Engineer: A helical glutamate stands out on our target, a Bifidobacterium transcription regulator, lying where the nanobody's CDR2 and CDR3 meet.

The target is: MRLVLQQMTYFVAVVEEGTFLRAAERCNISQSAISQQIKALEGRLGVPLLRRSGRGFELTEAGEYFYNRSRSLLRSVDTLTKRTREIGDQAHSSLAVGYLHLSARLNSCKR

The starting nanobody, numbered sequentially, is: QVQLVESGGGLVQAGGSLRLSCAASERLSSRATMGWFRQAPGKEREFVAAIFWRWGTTDYADSVKGRFTISRDNNKNTISLQMNSLKPEDTAVYYCAALERYGDIERESNYDHWGQGTQVTVSS

Co-folded model of the target and the binder:
């Protein structure tokens, strides 16, 4: 099973913001869209990452583990993007290398 | 209130090693992240390394990956930072910090508790 980086980004935002509303605002998508993406992610993994708690949610044990590892993986993707641009800039001294948009897509949510 | 105390700083020649320790005055939540930041003269404080207490998972700044290792010891209230292959650029005051909520581990404003710092000086 392959992970979907965008869904990981949305899940990280939900955990860090504490509500779906604030996470949706951070990611510039609707609250219903981010909720659907989290449900799809849980379906892909075959386990719940969140559970209802009062008017909000809590992380399951799987959710806590997945959050911690997803946060680390997303930082590694950022590093990959940065180093790739640096290597490309050195090879093409005066030319701008603006063709890599991976970081922009994965960073659609503010940190 | 939780207090953090760093130890192990000092002067070392380039290429050398140091081991920093940080003791917490009381047990933090198992969901806490503990870590290290550093501040070189004239620079902003920057993230170095972190460990998530419950799972023991670690994260490092790119500039120290492969040279530094963060760990928690058997005491459970103590973290360590093993610093190998030290460079003059590693000269800084090193701060222990703890984050008791979920958040970006590189953002210093997210951290709830801070130590007073320990000086590490790497001579050429």

Analyst: That is target E64. The structures are models, and every effect on binding is computed from them, not measured.

Engineer: The first round makes the binder replacements F52Y+Y102V. F52 packs against target E64 and N68; Y102 touches target V15, L59 and Y67 and hydrogen-bonds to E64. What happens?

Analyst: Predicted affinity holds level, so the starting design remains the incumbent. Y52 hydrogen-bonds to E64, while V102 keeps only L59 and Y67. Gain and loss may cancel.

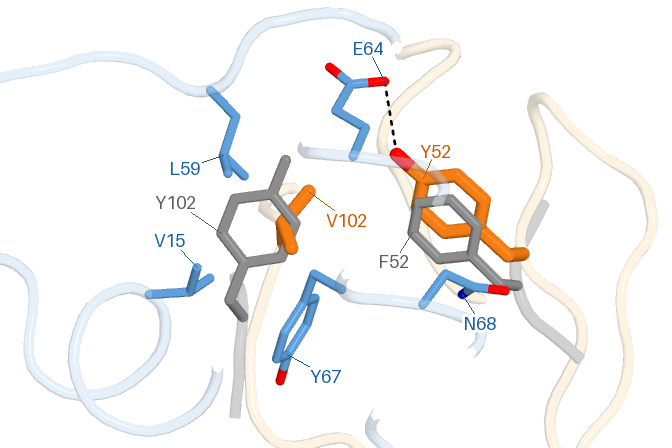
F52Y+Y102V near target V15, L59, E64, Y67 and N68, with old side chains gray, new ones orange and target residues blue. Dashes in these pictures mark polar contacts in a single prediction; the discussion ignores those that don't recur across predictions.

Engineer: And F52S+W55F+D59Q? Besides F52's contacts, W55 rests on target Y65, and D59 bonds to target S72 and R75.

Analyst: Predicted affinity rises, and all three carry forward. The pose shifts: S52 hydrogen-bonds to target E64, F55 covers T60, E61 and E64, and Q59 hardly touches. Binder R54 trades target E61 and E64 for E58. Smaller side chains may let CDR2 settle better, though no replacement is isolated.

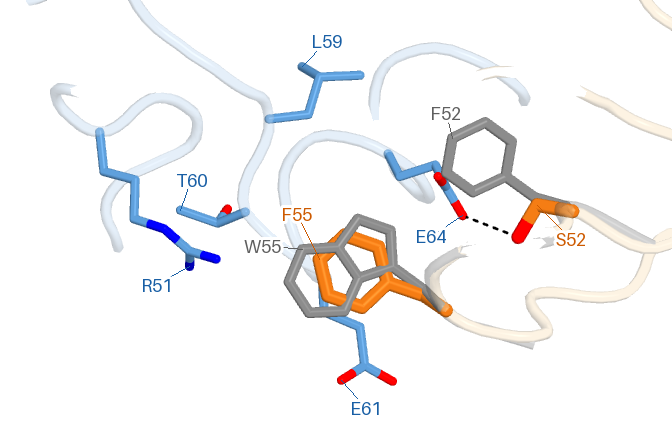
F52S and W55F by target T60, E61 and E64, with the old binder laid onto the new pose.

Engineer: What about Q59D+Y102P? Q59 grazes target N68, R69 and S72; Y102 lies against target V15, L59 and Y67.

Analyst: Predicted affinity barely moves, and the incumbent stays. In a shifted pose, D59 regains target R75 and P102 touches V15, E16 and Y67. Binder S52 and R54 lose their bonds, perhaps offsetting that.

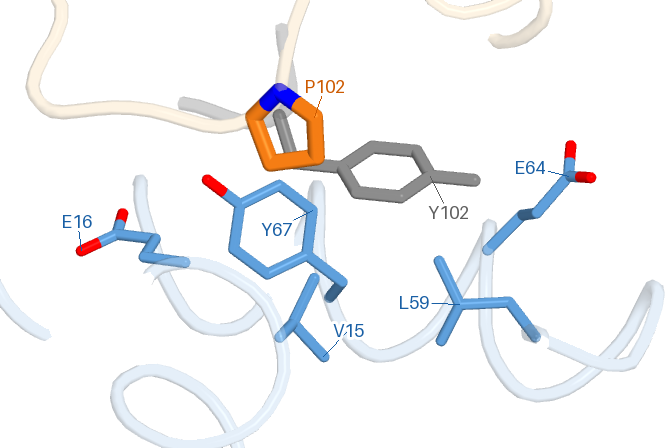
Y102P beside target V15, E16, L59 and Y67.

Engineer: Next is G103D+I105P. G103's backbone hydrogen-bonds to target Y67, and I105 leans on target N68.

Analyst: This pair becomes the incumbent, as predicted affinity rises. D103 keeps the backbone bond and adds a salt bridge to target R111, despite nearby E16. P105 meets target R71. Charge pairing and a stiffer loop could both contribute.

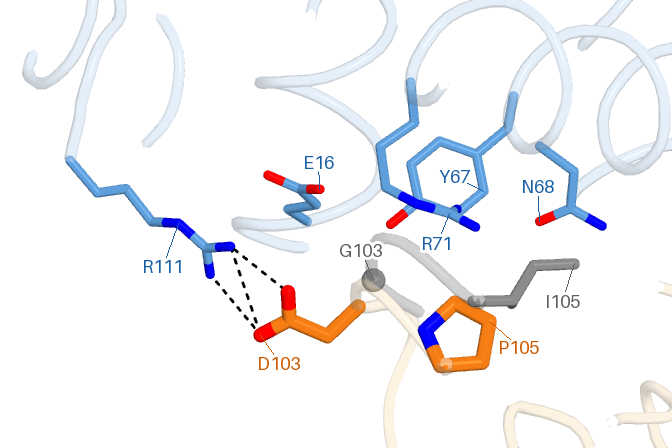
G103D+I105P among target E16, Y67, N68, R71 and R111.

Engineer: How does T57N+Y102P+D103G fare? T57 hydrogen-bonds to target E64 and touches N68, Y102 has its hydrophobic patch, and D103 pairs with target R111.

Analyst: Predicted affinity falls sharply, with no reliable pose. Proline at 102 was tolerated earlier, so the other replacements, or the combination, may be responsible.

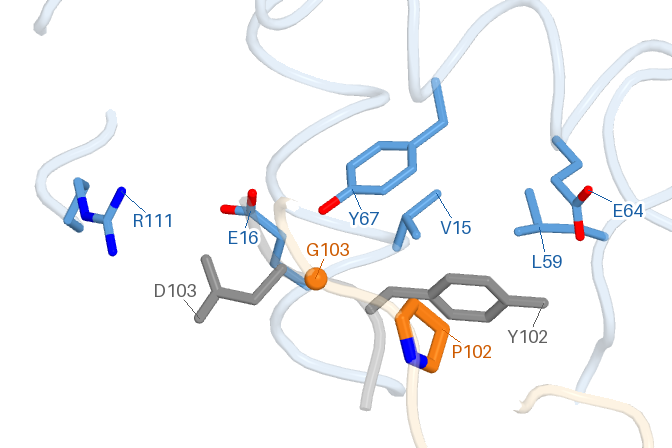
Y102P and D103G near target V15, L59, Y67 and R111.

Engineer: And R54P+E106I? R54 forms a salt bridge with target E58, close to R51; E106 just brushes target R75.

Analyst: There is a large fall in predicted affinity. I106 packs against R75, but P54 only skims target E64, which now bonds to CDR2's backbone instead of S52. Proline removes the charge pair and may distort the loop.

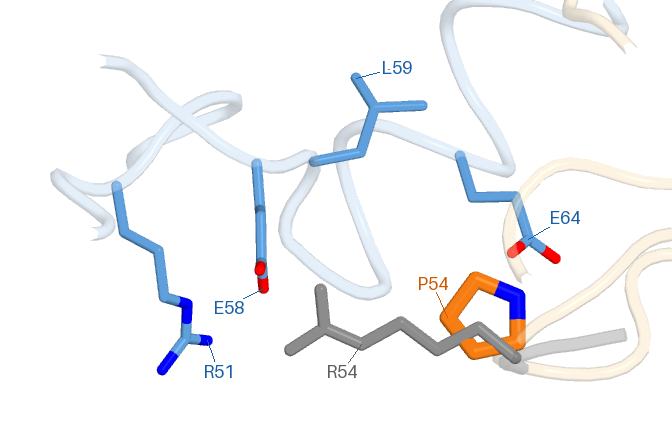
R54P beside target R51, E58 and E64.

Engineer: Consider F55W+Q59D+D103A. F55 covers target T60, E61 and E64, Q59 now hydrogen-bonds to target R71, and D103 holds target R111.

Analyst: Predicted affinity falls. The pose shifts, with W55 over target E64, Y65 and N68, and D59 scarcely engaged. A103 keeps the backbone bond but has no charge for R111, a plausible part of the cost.

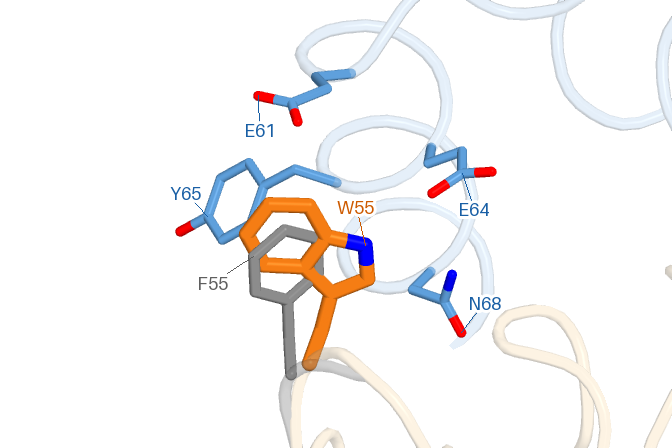
F55W by target E61, E64, Y65 and N68, with the old binder laid onto the new pose.

Engineer: What of R31K+Q59L+Y102F? R31 hydrogen-bonds to the backbone of target F57, Q59 to target R71, and Y102 touches target V15, L59 and Y67.

Analyst: Predicted affinity falls steeply. K31 finds no lasting partner, L59 makes only glancing contact, and F102 loses V15. Binder D104 also loses its salt bridge to R71. The missing polar anchors probably matter.

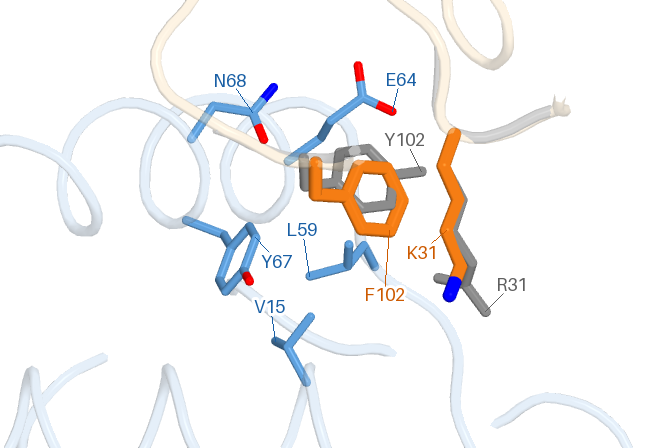
R31K and Y102F near target V15, L59 and Y67, with the old binder laid onto the new pose.

Engineer: Then R54Y+F55Y+D104F? R54 pairs with target E58, F55 covers target T60, E61 and E64, and D104 bridges target R71 and R75.

Analyst: Predicted affinity falls far, and the model cannot place the binder confidently. Aromatic rings cannot replace salt bridges, which may explain it.

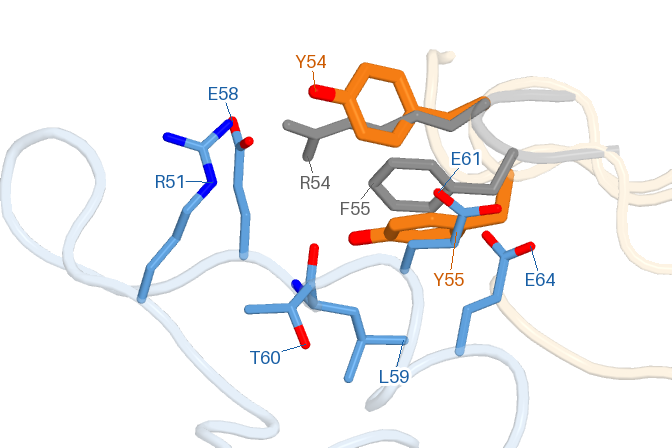
R54Y and F55Y near target E58, T60, E61 and E64, with the variant laid onto the earlier pose.

Engineer: What does T57Y do? T57 hydrogen-bonds to target E64 and packs against it and N68.

Analyst: Predicted affinity rises, making this the incumbent. Y57 lies against target Y65 and N68. Its broad ring on the helix apparently outweighs losing the hydrogen bond and P105's packing on target R71.

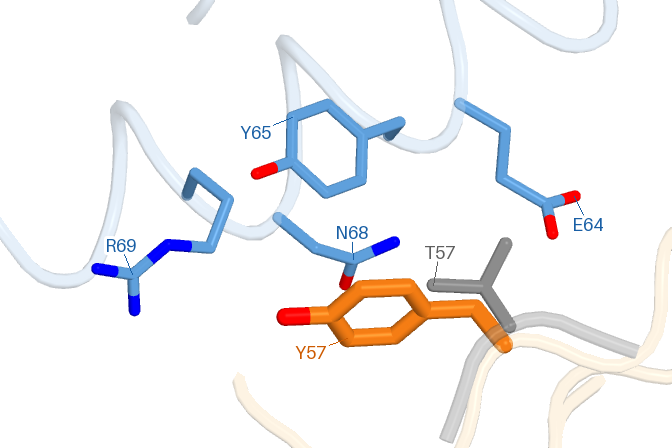
T57Y beside target E64, Y65 and N68.

Engineer: And D104Q? D104 sits against target R71, with salt bridges to it and R75.

Analyst: Here predicted affinity falls. Q104 still touches R71, but a neutral amide cannot form those bridges. Binder E106 takes over both arginines, seemingly without compensating, which suggests the charge is best placed at 104.

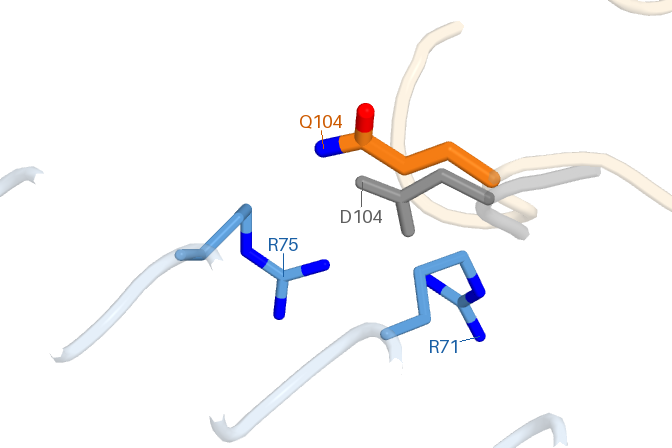
D104Q facing target R71 and R75.

Engineer: How about F55L+Y102H+P105L? F55 rests on target T60, E61 and E64, Y102 on target V15, L59 and Y67, and P105 grazes target R71.

Analyst: The fall in predicted affinity is large, and no dependable pose emerges. Weaker packing in both loops is a possible cause.

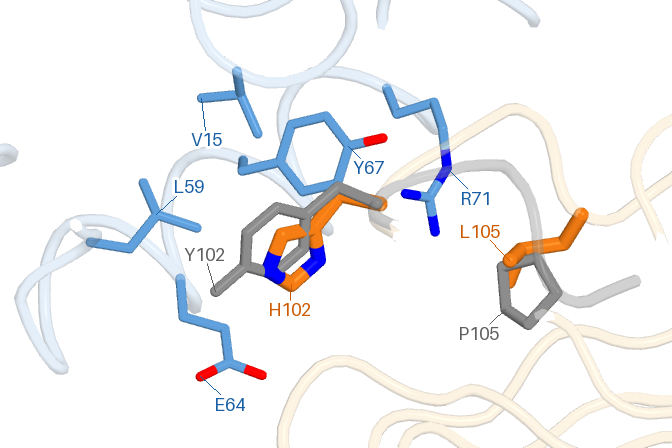
Y102H and P105L near target V15, L59, Y67 and R71.

Engineer: Take R31Y+Y102F. R31 bonds to target F57's backbone, and Y102 occupies the same patch.

Analyst: Predicted affinity falls heavily. F102 keeps target V15, L59 and Y67, whereas Y31 has no stable contact. That points toward the arginine, although a role for Y102's hydroxyl cannot be excluded.

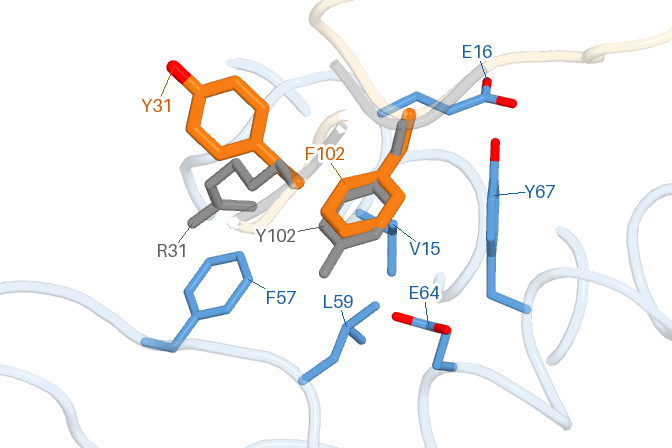
R31Y+Y102F near target V15, F57, L59 and Y67.

Engineer: And F55E, where the ring covers target T60, E61 and E64?

Analyst: Predicted affinity falls. E55 bonds to target N68 and R69 but puts negative charge beside E64, while binder R31, S52 and R54 lose their previous bonds. This acidic stretch seems to prefer a neutral ring.

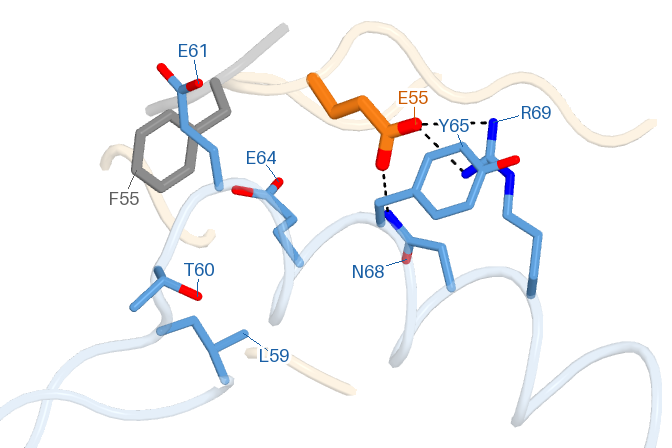
F55E among target E61, E64, N68 and R69.

Engineer: What follows from S52L+Y57D+P105W? S52 hydrogen-bonds to target E64, Y57 packs against target Y65 and N68, and P105 skims target R71.

Analyst: A sharp fall in predicted affinity, without a trustworthy pose. Leucine cannot make serine's bond, and aspartate swaps a ring for charge near E64; either might contribute.

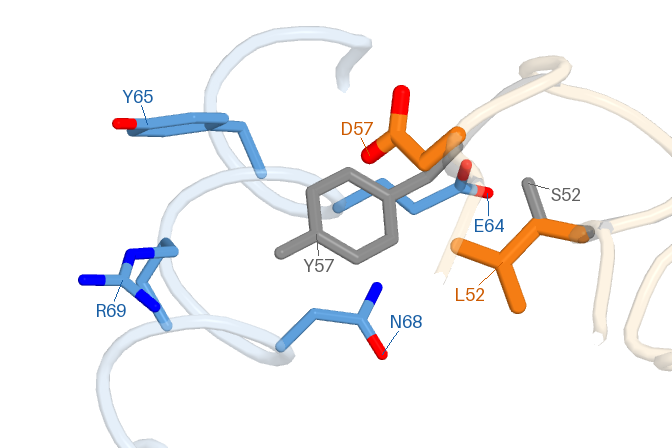
S52L and Y57D near target E64, Y65 and N68, with the variant laid onto the earlier pose.

Engineer: And S52P+Y102H+E106L? S52 holds target E64, Y102 covers target V15, L59 and Y67, and E106 brushes target R75.

Analyst: Predicted affinity falls a long way, and the placement is uncertain. Proline lacks serine's hydroxyl and histidine is less hydrophobic than tyrosine, but no contacts are available to test either explanation.

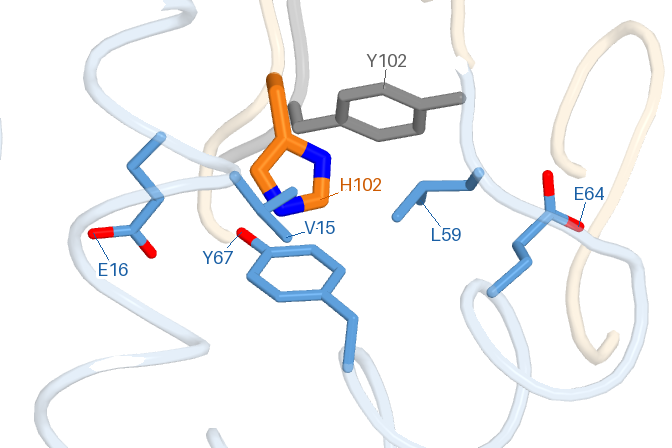
Y102H near target V15, L59 and Y67, with the variant laid onto the earlier pose.

Engineer: What about R31M+D103W? R31 bonds to target F57's backbone, and D103 to target Y67 and R111.

Analyst: Predicted affinity falls. M31 makes no persistent contact, and W103 packs against target E16 and R111 without aspartate's bonds. Added packing apparently cannot cover the polar losses.

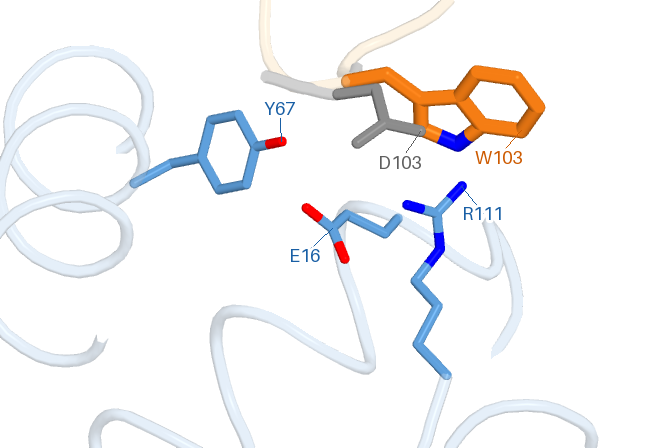
D103W among target E16, Y67 and R111.

Engineer: And P105R? P105 only just reaches target R71.

Analyst: Predicted affinity falls. R105 merely grazes target N68, and binder E106 gains a salt bridge to target R75. The contacts don't explain the fall; proline may help shape the loop.

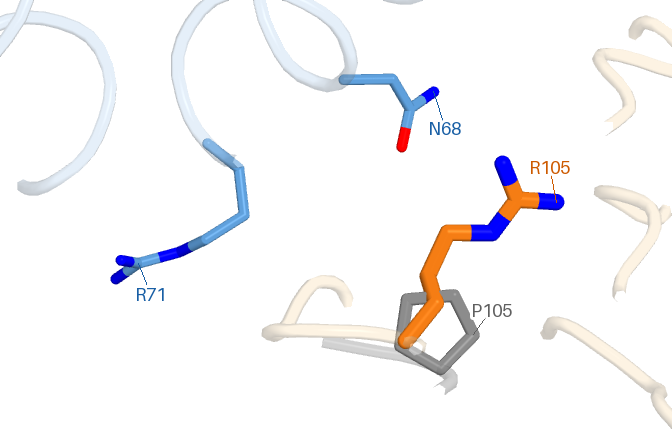
P105R near target N68 and R71.

Engineer: Which design comes out best?

Analyst: The incumbent, carrying F52S+W55F+T57Y+D59Q+G103D+I105P. Its modelled interface is confident, and its predicted affinity is far above the start's.

Its sequence is: QVQLVESGGGLVQAGGSLRLSCAASERLSSRATMGWFRQAPGKEREFVAAISWRFGYTQYADSVKGRFTISRDNNKNTISLQMNSLKPEDTAVYYCAALERYDDPERESNYDHWGQGTQVTVSS

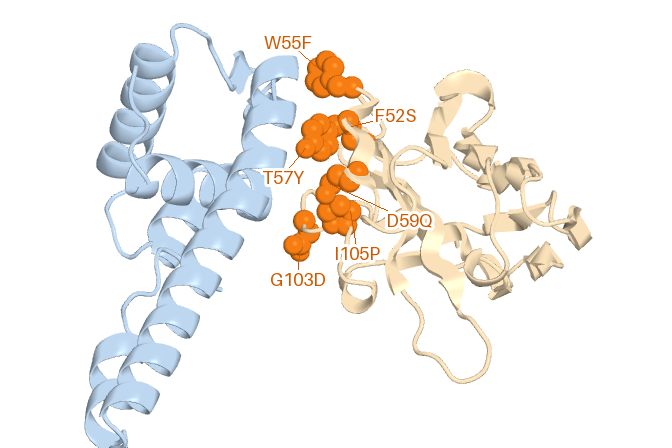
The final complex, target pale blue and binder pale orange, with changed side chains as orange spheres.

Engineer: So what does this target want?

Analyst: The predictions favor aromatic rings at binder 55 and 57, lying along target T60 to N68, an acid at 104 for target R71 and R75, and proline at 105. Single replacements support each.

Less directly, they favor serine at binder 52 for target E64, glutamine at 59 for R71, aspartate at 103 for R111, and arginines at 31 and 54 for F57's backbone and E58. Binder 102 covers target V15, L59 and Y67 with tyrosine, though valine and proline were tolerated in earlier combinations.

They disfavor an acid at binder 55, arginine at 105, neutralizing 104, and combinations that strip away the polar anchors.